# Side-chain edits in an antibody Fv against alpha-ribazole phosphatase

The site on Saccharospirillum alpha-ribazole phosphatase posed a mixed chemical problem. Its helices carried aromatic and aliphatic side chains among charged ones, beside strands and loops with polar backbone groups. A binder had to cover the nonpolar surface while compensating polar groups for the water they lost.

Target sequence: MLRHGSPRESGFCYGHSDPILVEEPSQTAQRVHSKLAPWQRLFTSPSPRCAELAFTLDSNAERVSALRELNFGDWEGLPWDAVDRTSLDSWAQAPLDYPIPGGESGRELFRRVAEWAQTVQLGEHDLIIAHAGSLRALAAILLKCSFDDCWQWPLAYATPVRLNPNTAGFVS

Starting antibody Fv: VH: QVQLVQSGAEVKKPGASVKVSCKASGYTNFFTVTHWVRQAPGQGLEWMGRIHFFFGFTKYAPRLQDRVTMTRDTSTSTVYMELSSLRSEDTAVYYCARDDETGMAYWGQGTTVTVSS VL: DVVMTQSPLSLPVTLGQPASISCKSSQSLEPQLLGTALNWFQQRPGQSPRRLIYEVSNRDSGVPDRFSGSGSGTDFTLKISRVEAEDVGVYYCMQAVHFPPTFGQGTRLEIK

Modelled complex:
Amino acid sequence: MLRHGSPRESGFCYGHSDPILVEEPSQTAQRVHSKLAPWQRLFTSPSPRCAELAFTLDSNAERVSALRELNFGDWEGLPWDAVDRTSLDSWAQAPLDYPIPGGESGRELFRRVAEWAQTVQLGEHDLIIAHAGSLRALAAILLKCSFDDCWQWPLAYATPVRLNPNTAGFVS
Amino acid sequence: QVQLVQSGAEVKKPGASVKVSCKASGYTNFFTVTHWVRQAPGQGLEWMGRIHFFFGFTKYAPRLQDRVTMTRDTSTSTVYMELSSLRSEDTAVYYCARDDETGMAYWGQGTTVTVSS
Amino acid sequence: DVVMTQSPLSLPVTLGQPASISCKSSQSLEPQLLGTALNWFQQRPGQSPRRLIYEVSNRDSGVPDRFSGSGSGTDFTLKISRVEAEDVGVYYCMQAVHFPPTFGQGTRLEIK
């Protein structure tokens, strides 16, 4: 799994909206290519910050709408400290069930990722390029761990990670 | 640059509780994890637990899970660690450390907790 | 719990000479999701720990290039190419691959 490159402006809410990146996707691809294991299939979020990187690595990459980041709706493009505090607190208390205004709930994100993962039958030769939220959801589904455990995982920008289900006691 | 400022030193009796605070400055990311690590006099480092700053999810070292509680206040950018039923072996320097998605990147100055009768 | 074993525990070094610290884990640190979460910390006398190396081999910002990390599986090494007076302190490895995160015992580096 590979998270897209770092946005130029951090501390903003980027779900379906697409930020300017610090590094061009072609430069990110060159830098990470040697760190990637060989792949047979490449799946990408259709968001430009993911898709541009994916198609630079593999012209046969497949766009997967299920891999889009959580839709933050009315929060999109705002700095996090400008989001209504009551709405943020409601989301923090019930991240799976709170429907972000104009967006989606965490349960909706998990459901769309789970349905896709079940259909595609992921294996060790698959490369996935997506976002923090959707990659964490995917990892939680494949490793069968809780939402709170998966959300505490560090997931650095443009840093390849390998998913190994056979060591599923991970949940660290 | 992020700075973590912890509350001052504490002297406690066995059986009491202590609550240490850790306030971040220059902090703009709500979705970070804060760890607590302690160091007994002349000893190594012991991981106590972590808390997700925004969601409040906690995970504690199994040896301490019955006595440790971590909380946070998002409005003040502050994380708290409370250790109950204190024993003399809980005498240590207590550190908070912020995870920058690559590990414990930023450390507080430490809080000395002394447990003595 | 994963036991992290450092050697040596005490490391007297002549200024300008290289130093090497070994860290061995009781279990493989092959990651499920992330790169190998094996980190190195320096604790100078009277100070808080400072991160030097993250994910085996990446130097943190502001860490001199005389520090390097390497290893895989169960065997990891921190190297200092030329020891300076400011390098005195205790060095810890830490794994965060398996729950709970665990530290090595520490290696005290001293100038002869």

The prefixes H: and L: mark the binder's heavy and light chains, and unprefixed residues belong to the target. Numbering is sequential along each chain and follows no antibody scheme. All structures and binding effects were computed and would need experimental confirmation. Each mutant was made from, and compared with, the best design up to that point, called the working design.

1. The H:Phe55 to Tyr mutant was predicted to bind far less avidly than the starting design. The phenylalanine had nestled among Trp91, Ala92, Pro95 and Trp151. The mutant could not be placed reliably, so its contacts were unknown, but burying a hydroxyl in such nonpolar surroundings was plausibly costly.

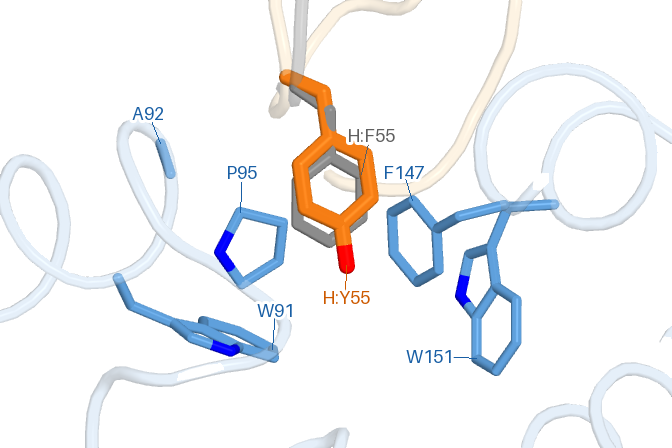
H:Phe55 to Tyr near Trp91, Pro95 and Trp151, with the old side chain gray, the new one orange and target residues blue. Here and below, any dashes link polar atoms that lie close in one sampled model; some don't hold up in repeat predictions, and the text doesn't count them.

2. L:Leu34 to Gly: a better predicted binder, which became the working design. The leucine had rested against Pro154 and Val161, whereas glycine made a backbone-to-backbone hydrogen bond with Arg162. Removing the side chain probably let the main chains approach, outweighing the lost packing, which included that of H:Phe57 on Gln152.

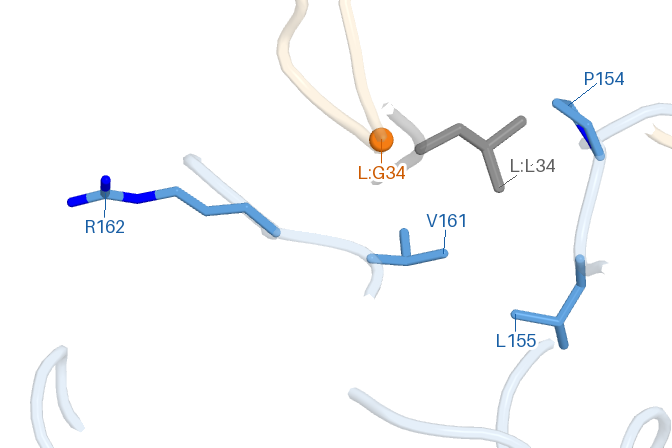
L:Leu34 to Gly beside Pro154, Val161 and Arg162.

3. The computed effect of H:Phe30 to Trp was to improve binding, and the edit was carried forward. Tryptophan kept the contacts with Trp80 and Leu88 and also reached Asp81, suggesting that its larger ring covered this helical surface more fully. Elsewhere, H:Phe55 gained contact with Phe147, and L:Val97 formed a backbone hydrogen bond with Val171.

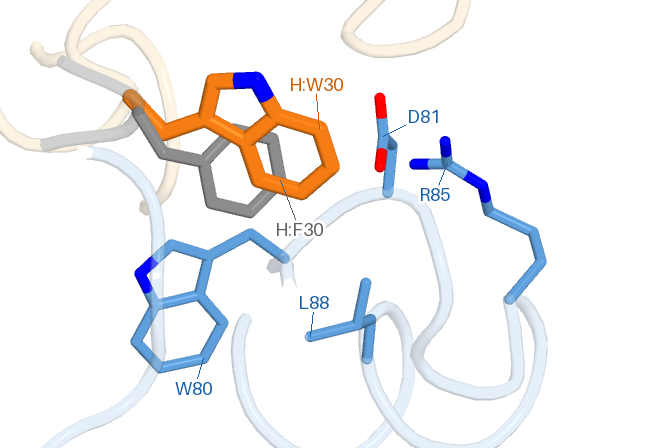
H:Phe30 to Trp with Trp80, Asp81 and Leu88.

4. The mutant combining H:Arg50 to Tyr and H:Lys59 to Ile was expected to bind far less avidly than the working design. Arginine's hydrogen bonds to Gln152 and the Ser172 backbone gave way to tyrosine packing against Gln152. Lysine's salt bridge with Asp149 disappeared, and isoleucine only grazed Gln152. Losing these polar pairings probably hurt, although neither edit was tested alone.

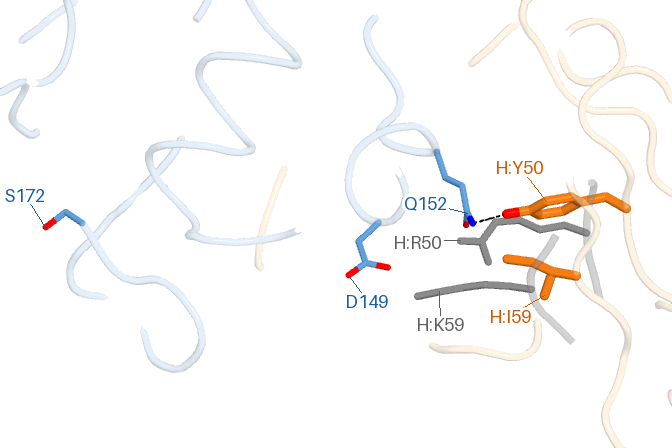
H:Arg50 to Tyr and H:Lys59 to Ile near Asp149, Gln152 and Ser172.

5. H:Phe54 to Tyr: a much worse binder in the prediction. Both rings lay against Leu88, Trp91 and Ala92, and tyrosine added a hydrogen bond to the Leu88 backbone, so local contacts did not explain the drop. H:Phe55 lost Phe147, and light-chain contacts with Gly169 lapsed, possibly reflecting a shifted pose.

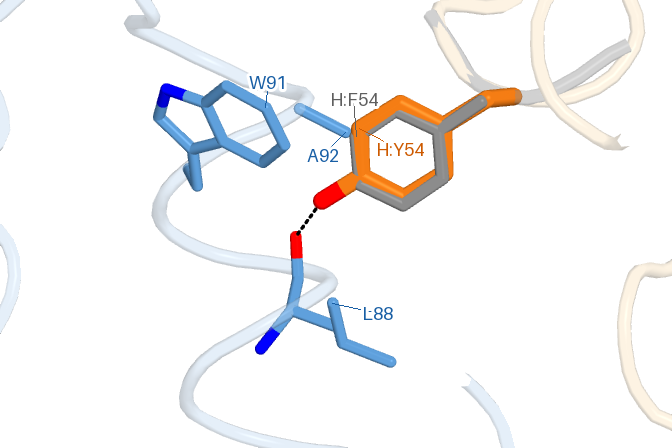
H:Phe54 to Tyr against Leu88, Trp91 and Ala92.

6. The modelled effect of L:Gln32 to Tyr was to reduce binding. Glutamine had packed against Leu143, Thr167, Gly169 and Phe170 while hydrogen bonding to the backbones of Asn164, Pro165 and Thr167. Tyrosine merely brushed Arg162 and Gly169. Its rigid ring apparently could not replace a slender amide within this target loop.

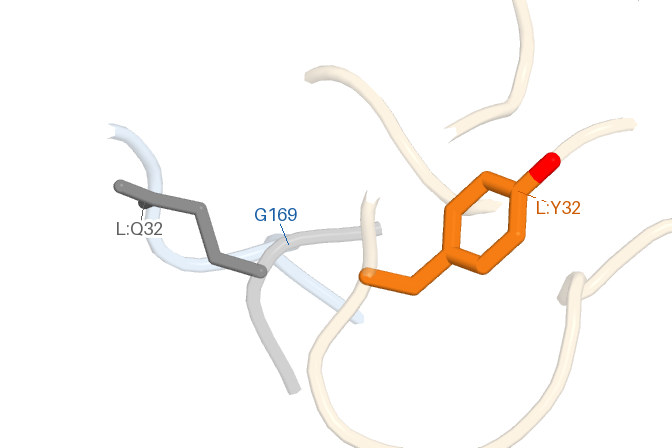
L:Gln32 to Tyr near Gly169, with the old binder superimposed on the new pose.

7. The mutant carrying H:Phe55 to Gly and L:Phe99 to Tyr was predicted to bind far less avidly than the working design. H:Phe55 had contacted Trp91, Ala92, Pro95, Phe147 and Trp151, while L:Phe99 had touched Ser172. No dependable pose emerged. Uncovering the hydrophobic patch was a plausible cause, but the two edits could not be separated.

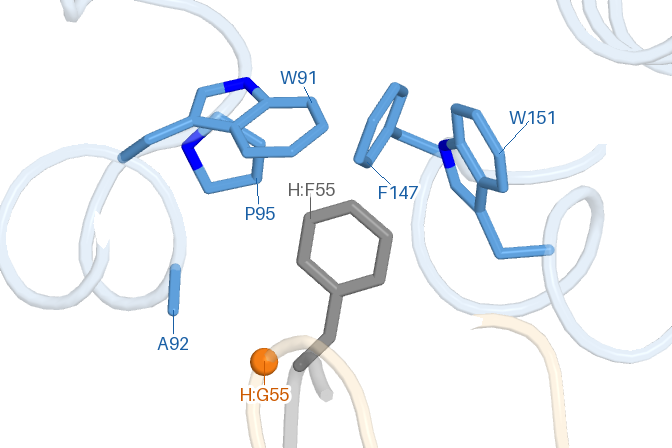
H:Phe55 to Gly near Trp91, Phe147 and Trp151, with the mutant superimposed on the earlier design's pose.

8. L:Val97 to Met: a worse predicted binder. Valine had touched Gly169 and formed backbone hydrogen bonds with Phe170 and Val171, whereas methionine held no lasting contact. Beta-branched residues favor an extended main chain, which may have supported this pairing with the target's tail.

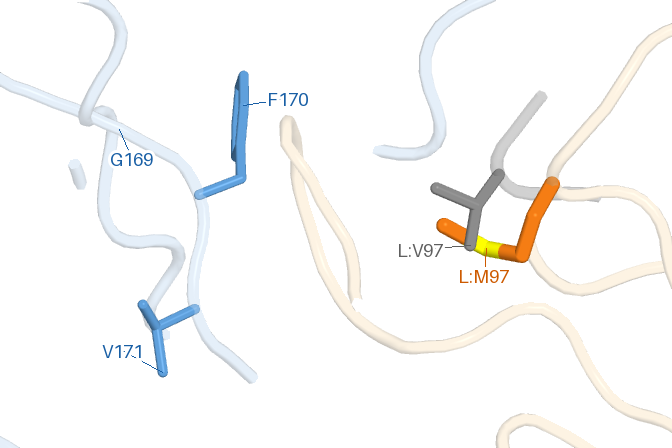
L:Val97 to Met alongside Gly169, Phe170 and Val171.

9. The computed effect of L:Val97 to Gln together with L:Phe99 to Ser was to reduce binding sharply. The original residues had engaged the stretch from Gly169 to Ser172, and neither replacement stayed in contact with the target. A looser hold on the tail was again a likely cause, with each edit's share unresolved.

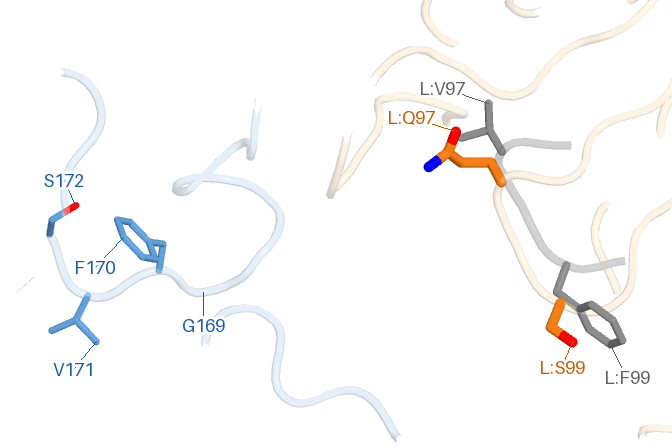
L:Val97 to Gln and L:Phe99 to Ser beside the stretch from Gly169 to Ser172.

10. The mutant with H:Trp30 to Ile and L:Gln32 to Phe was expected to bind far less avidly than the working design. Isoleucine retained Trp80 but no longer reached Asp81 or Leu88. Phenylalanine lay along Thr167 through Phe170 without glutamine's hydrogen bonds. Either loss, or both, could have been responsible.

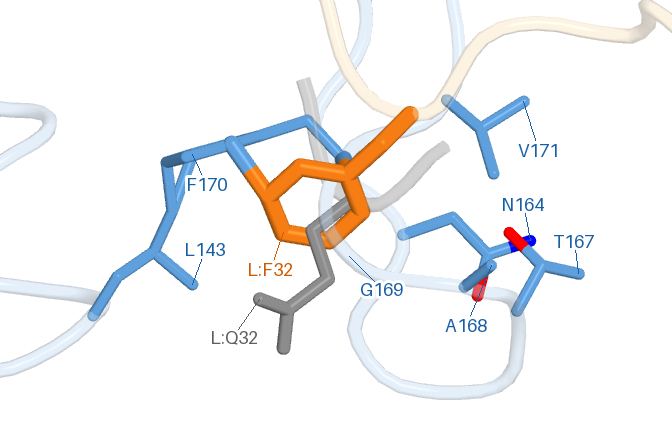
L:Gln32 to Phe near Asn164, Thr167, Gly169 and Phe170.

11. L:Gly34 to Met: a worse binder as modelled. Methionine gained packing against Trp153 and Pro154 but gave up the backbone hydrogen bond with Arg162. As with leucine, hydrophobic contact here seemed to be worth less than close main-chain pairing.

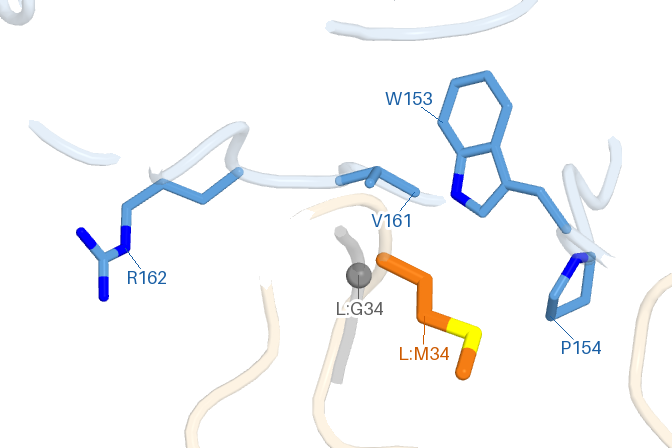
L:Gly34 to Met with Trp153, Pro154 and Arg162.

12. L:Glu30 to Leu did essentially nothing to predicted binding and was not kept. A backbone hydrogen bond with Gly169 gave way to glancing contact with Thr167, Ala168 and Gly169, and H:Phe55 lost Phe147. Neither lost interaction appeared essential.

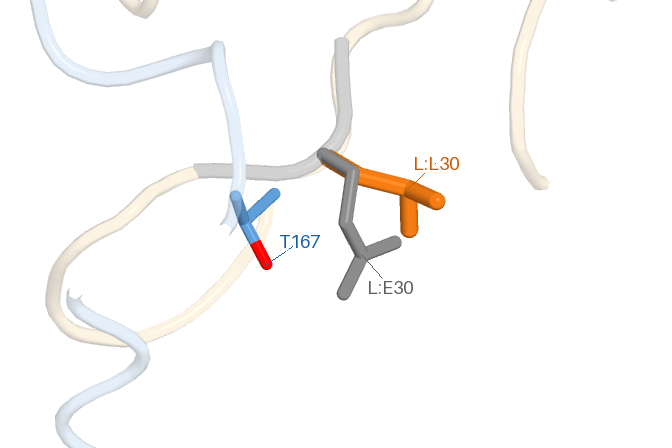
L:Glu30 to Leu near Thr167.

13. The mutant combining H:Val33 to His and H:Gly103 to Ile was predicted to bind more avidly than the working design, and replaced it. Neither original residue had consistently touched the target. Histidine now packed against Trp151, while isoleucine made no stable contact. L:Leu33 gained Leu143, although the bonds from H:Arg50 to Gln152, H:Glu101 to Arg136 and L:Glu30 to Gly169 were lost. Added ring packing may have helped, but an indirect contribution from isoleucine could not be excluded.

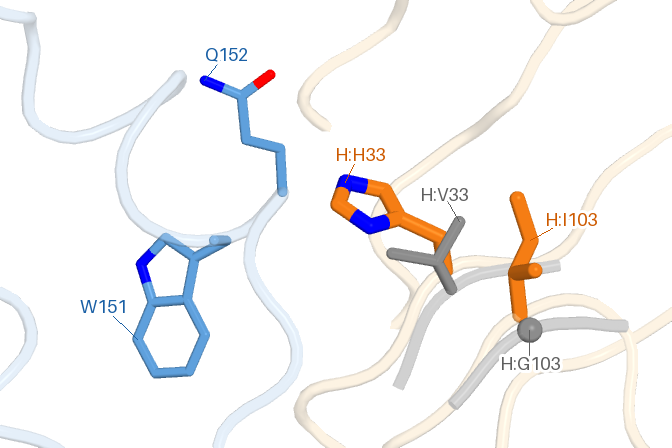
H:Val33 to His and H:Gly103 to Ile, shown with Trp151 and Gln152.

14. L:His98 to Gln: no appreciable change in predicted binding, so histidine stayed. It had hydrogen bonded to the Gly169 backbone and rested against Gly169 and Val171, whereas glutamine made no persistent contact. The contacts did not explain why this loss was tolerated.

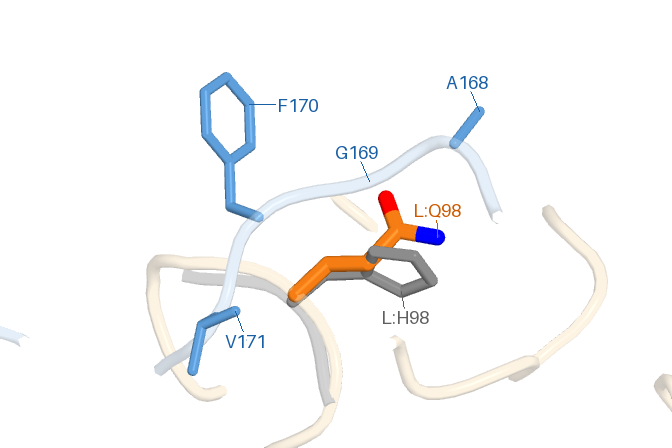
L:His98 to Gln near Gly169 and Val171.

15. The modelled effect of H:Trp30 to Arg with H:His52 to Leu was to reduce binding. Arginine kept Trp80 and formed a salt bridge with Asp81 but lost Leu88. Leucine, like the histidine before it, touched Trp151. The new charge pair apparently did not make up for replacing both rings, though the cost could not be assigned to either edit.

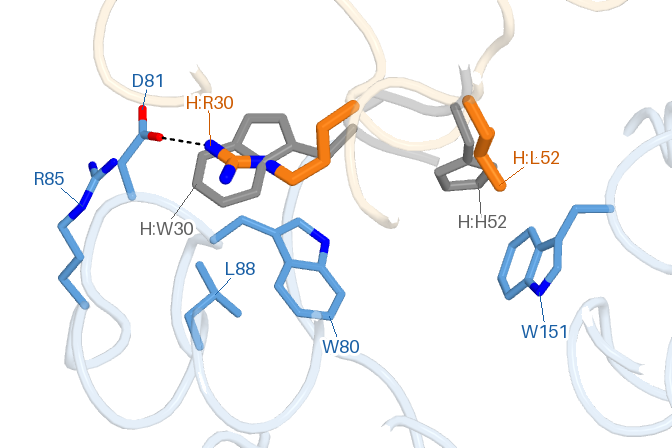
H:Trp30 to Arg and H:His52 to Leu with Trp80, Asp81, Leu88 and Trp151.

The best design overall was mutant 13, which carried L:Leu34 to Gly, H:Phe30 to Trp, H:Val33 to His and H:Gly103 to Ile. It was predicted to bind far better than the start.

Final sequence: VH: QVQLVQSGAEVKKPGASVKVSCKASGYTNWFTHTHWVRQAPGQGLEWMGRIHFFFGFTKYAPRLQDRVTMTRDTSTSTVYMELSSLRSEDTAVYYCARDDETIMAYWGQGTTVTVSS VL: DVVMTQSPLSLPVTLGQPASISCKSSQSLEPQLGGTALNWFQQRPGQSPRRLIYEVSNRDSGVPDRFSGSGSGTDFTLKISRVEAEDVGVYYCMQAVHFPPTFGQGTRLEIK

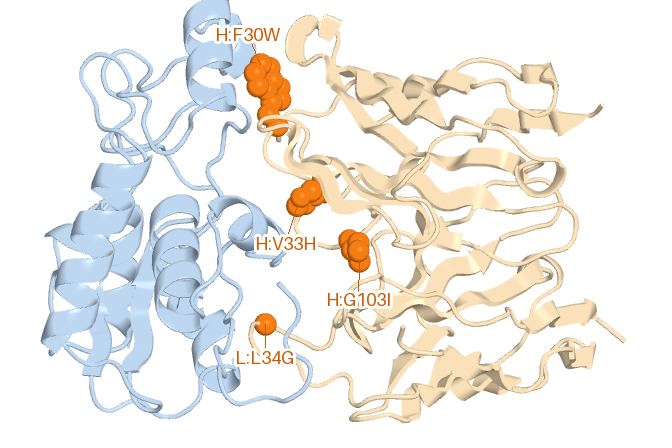
The final complex, with the target pale blue, the binder pale orange and side chains differing from the start as orange spheres.

On the target's helices, the predictions favored aromatic cover: H:Trp30 and H:Phe31 over Trp80, and H:Phe54, H:Phe55 and H:Phe57 across the surface around Trp91 and Trp151. H:His52 and H:His33 also bordered Trp151, the latter supported only in combination with H:Ile103. The favored design kept complementary charges, with H:Lys59 facing Asp149 and H:Glu101 facing Arg3.

Along the target's C-terminal stretch, the predictions favored residues that allowed hydrogen bonding to its backbone: glycine at L:34, glutamine at L:32 and valine at L:97, with L:Leu33 supplying hydrophobic packing. L:30 and L:98 each tolerated the one substitution tried. The predictions disfavored ring hydroxyls at H:54 or H:55, joint removal of the positive charges at H:50 and H:59, an aromatic ring at L:32, bulk at L:34 and longer side chains at L:97.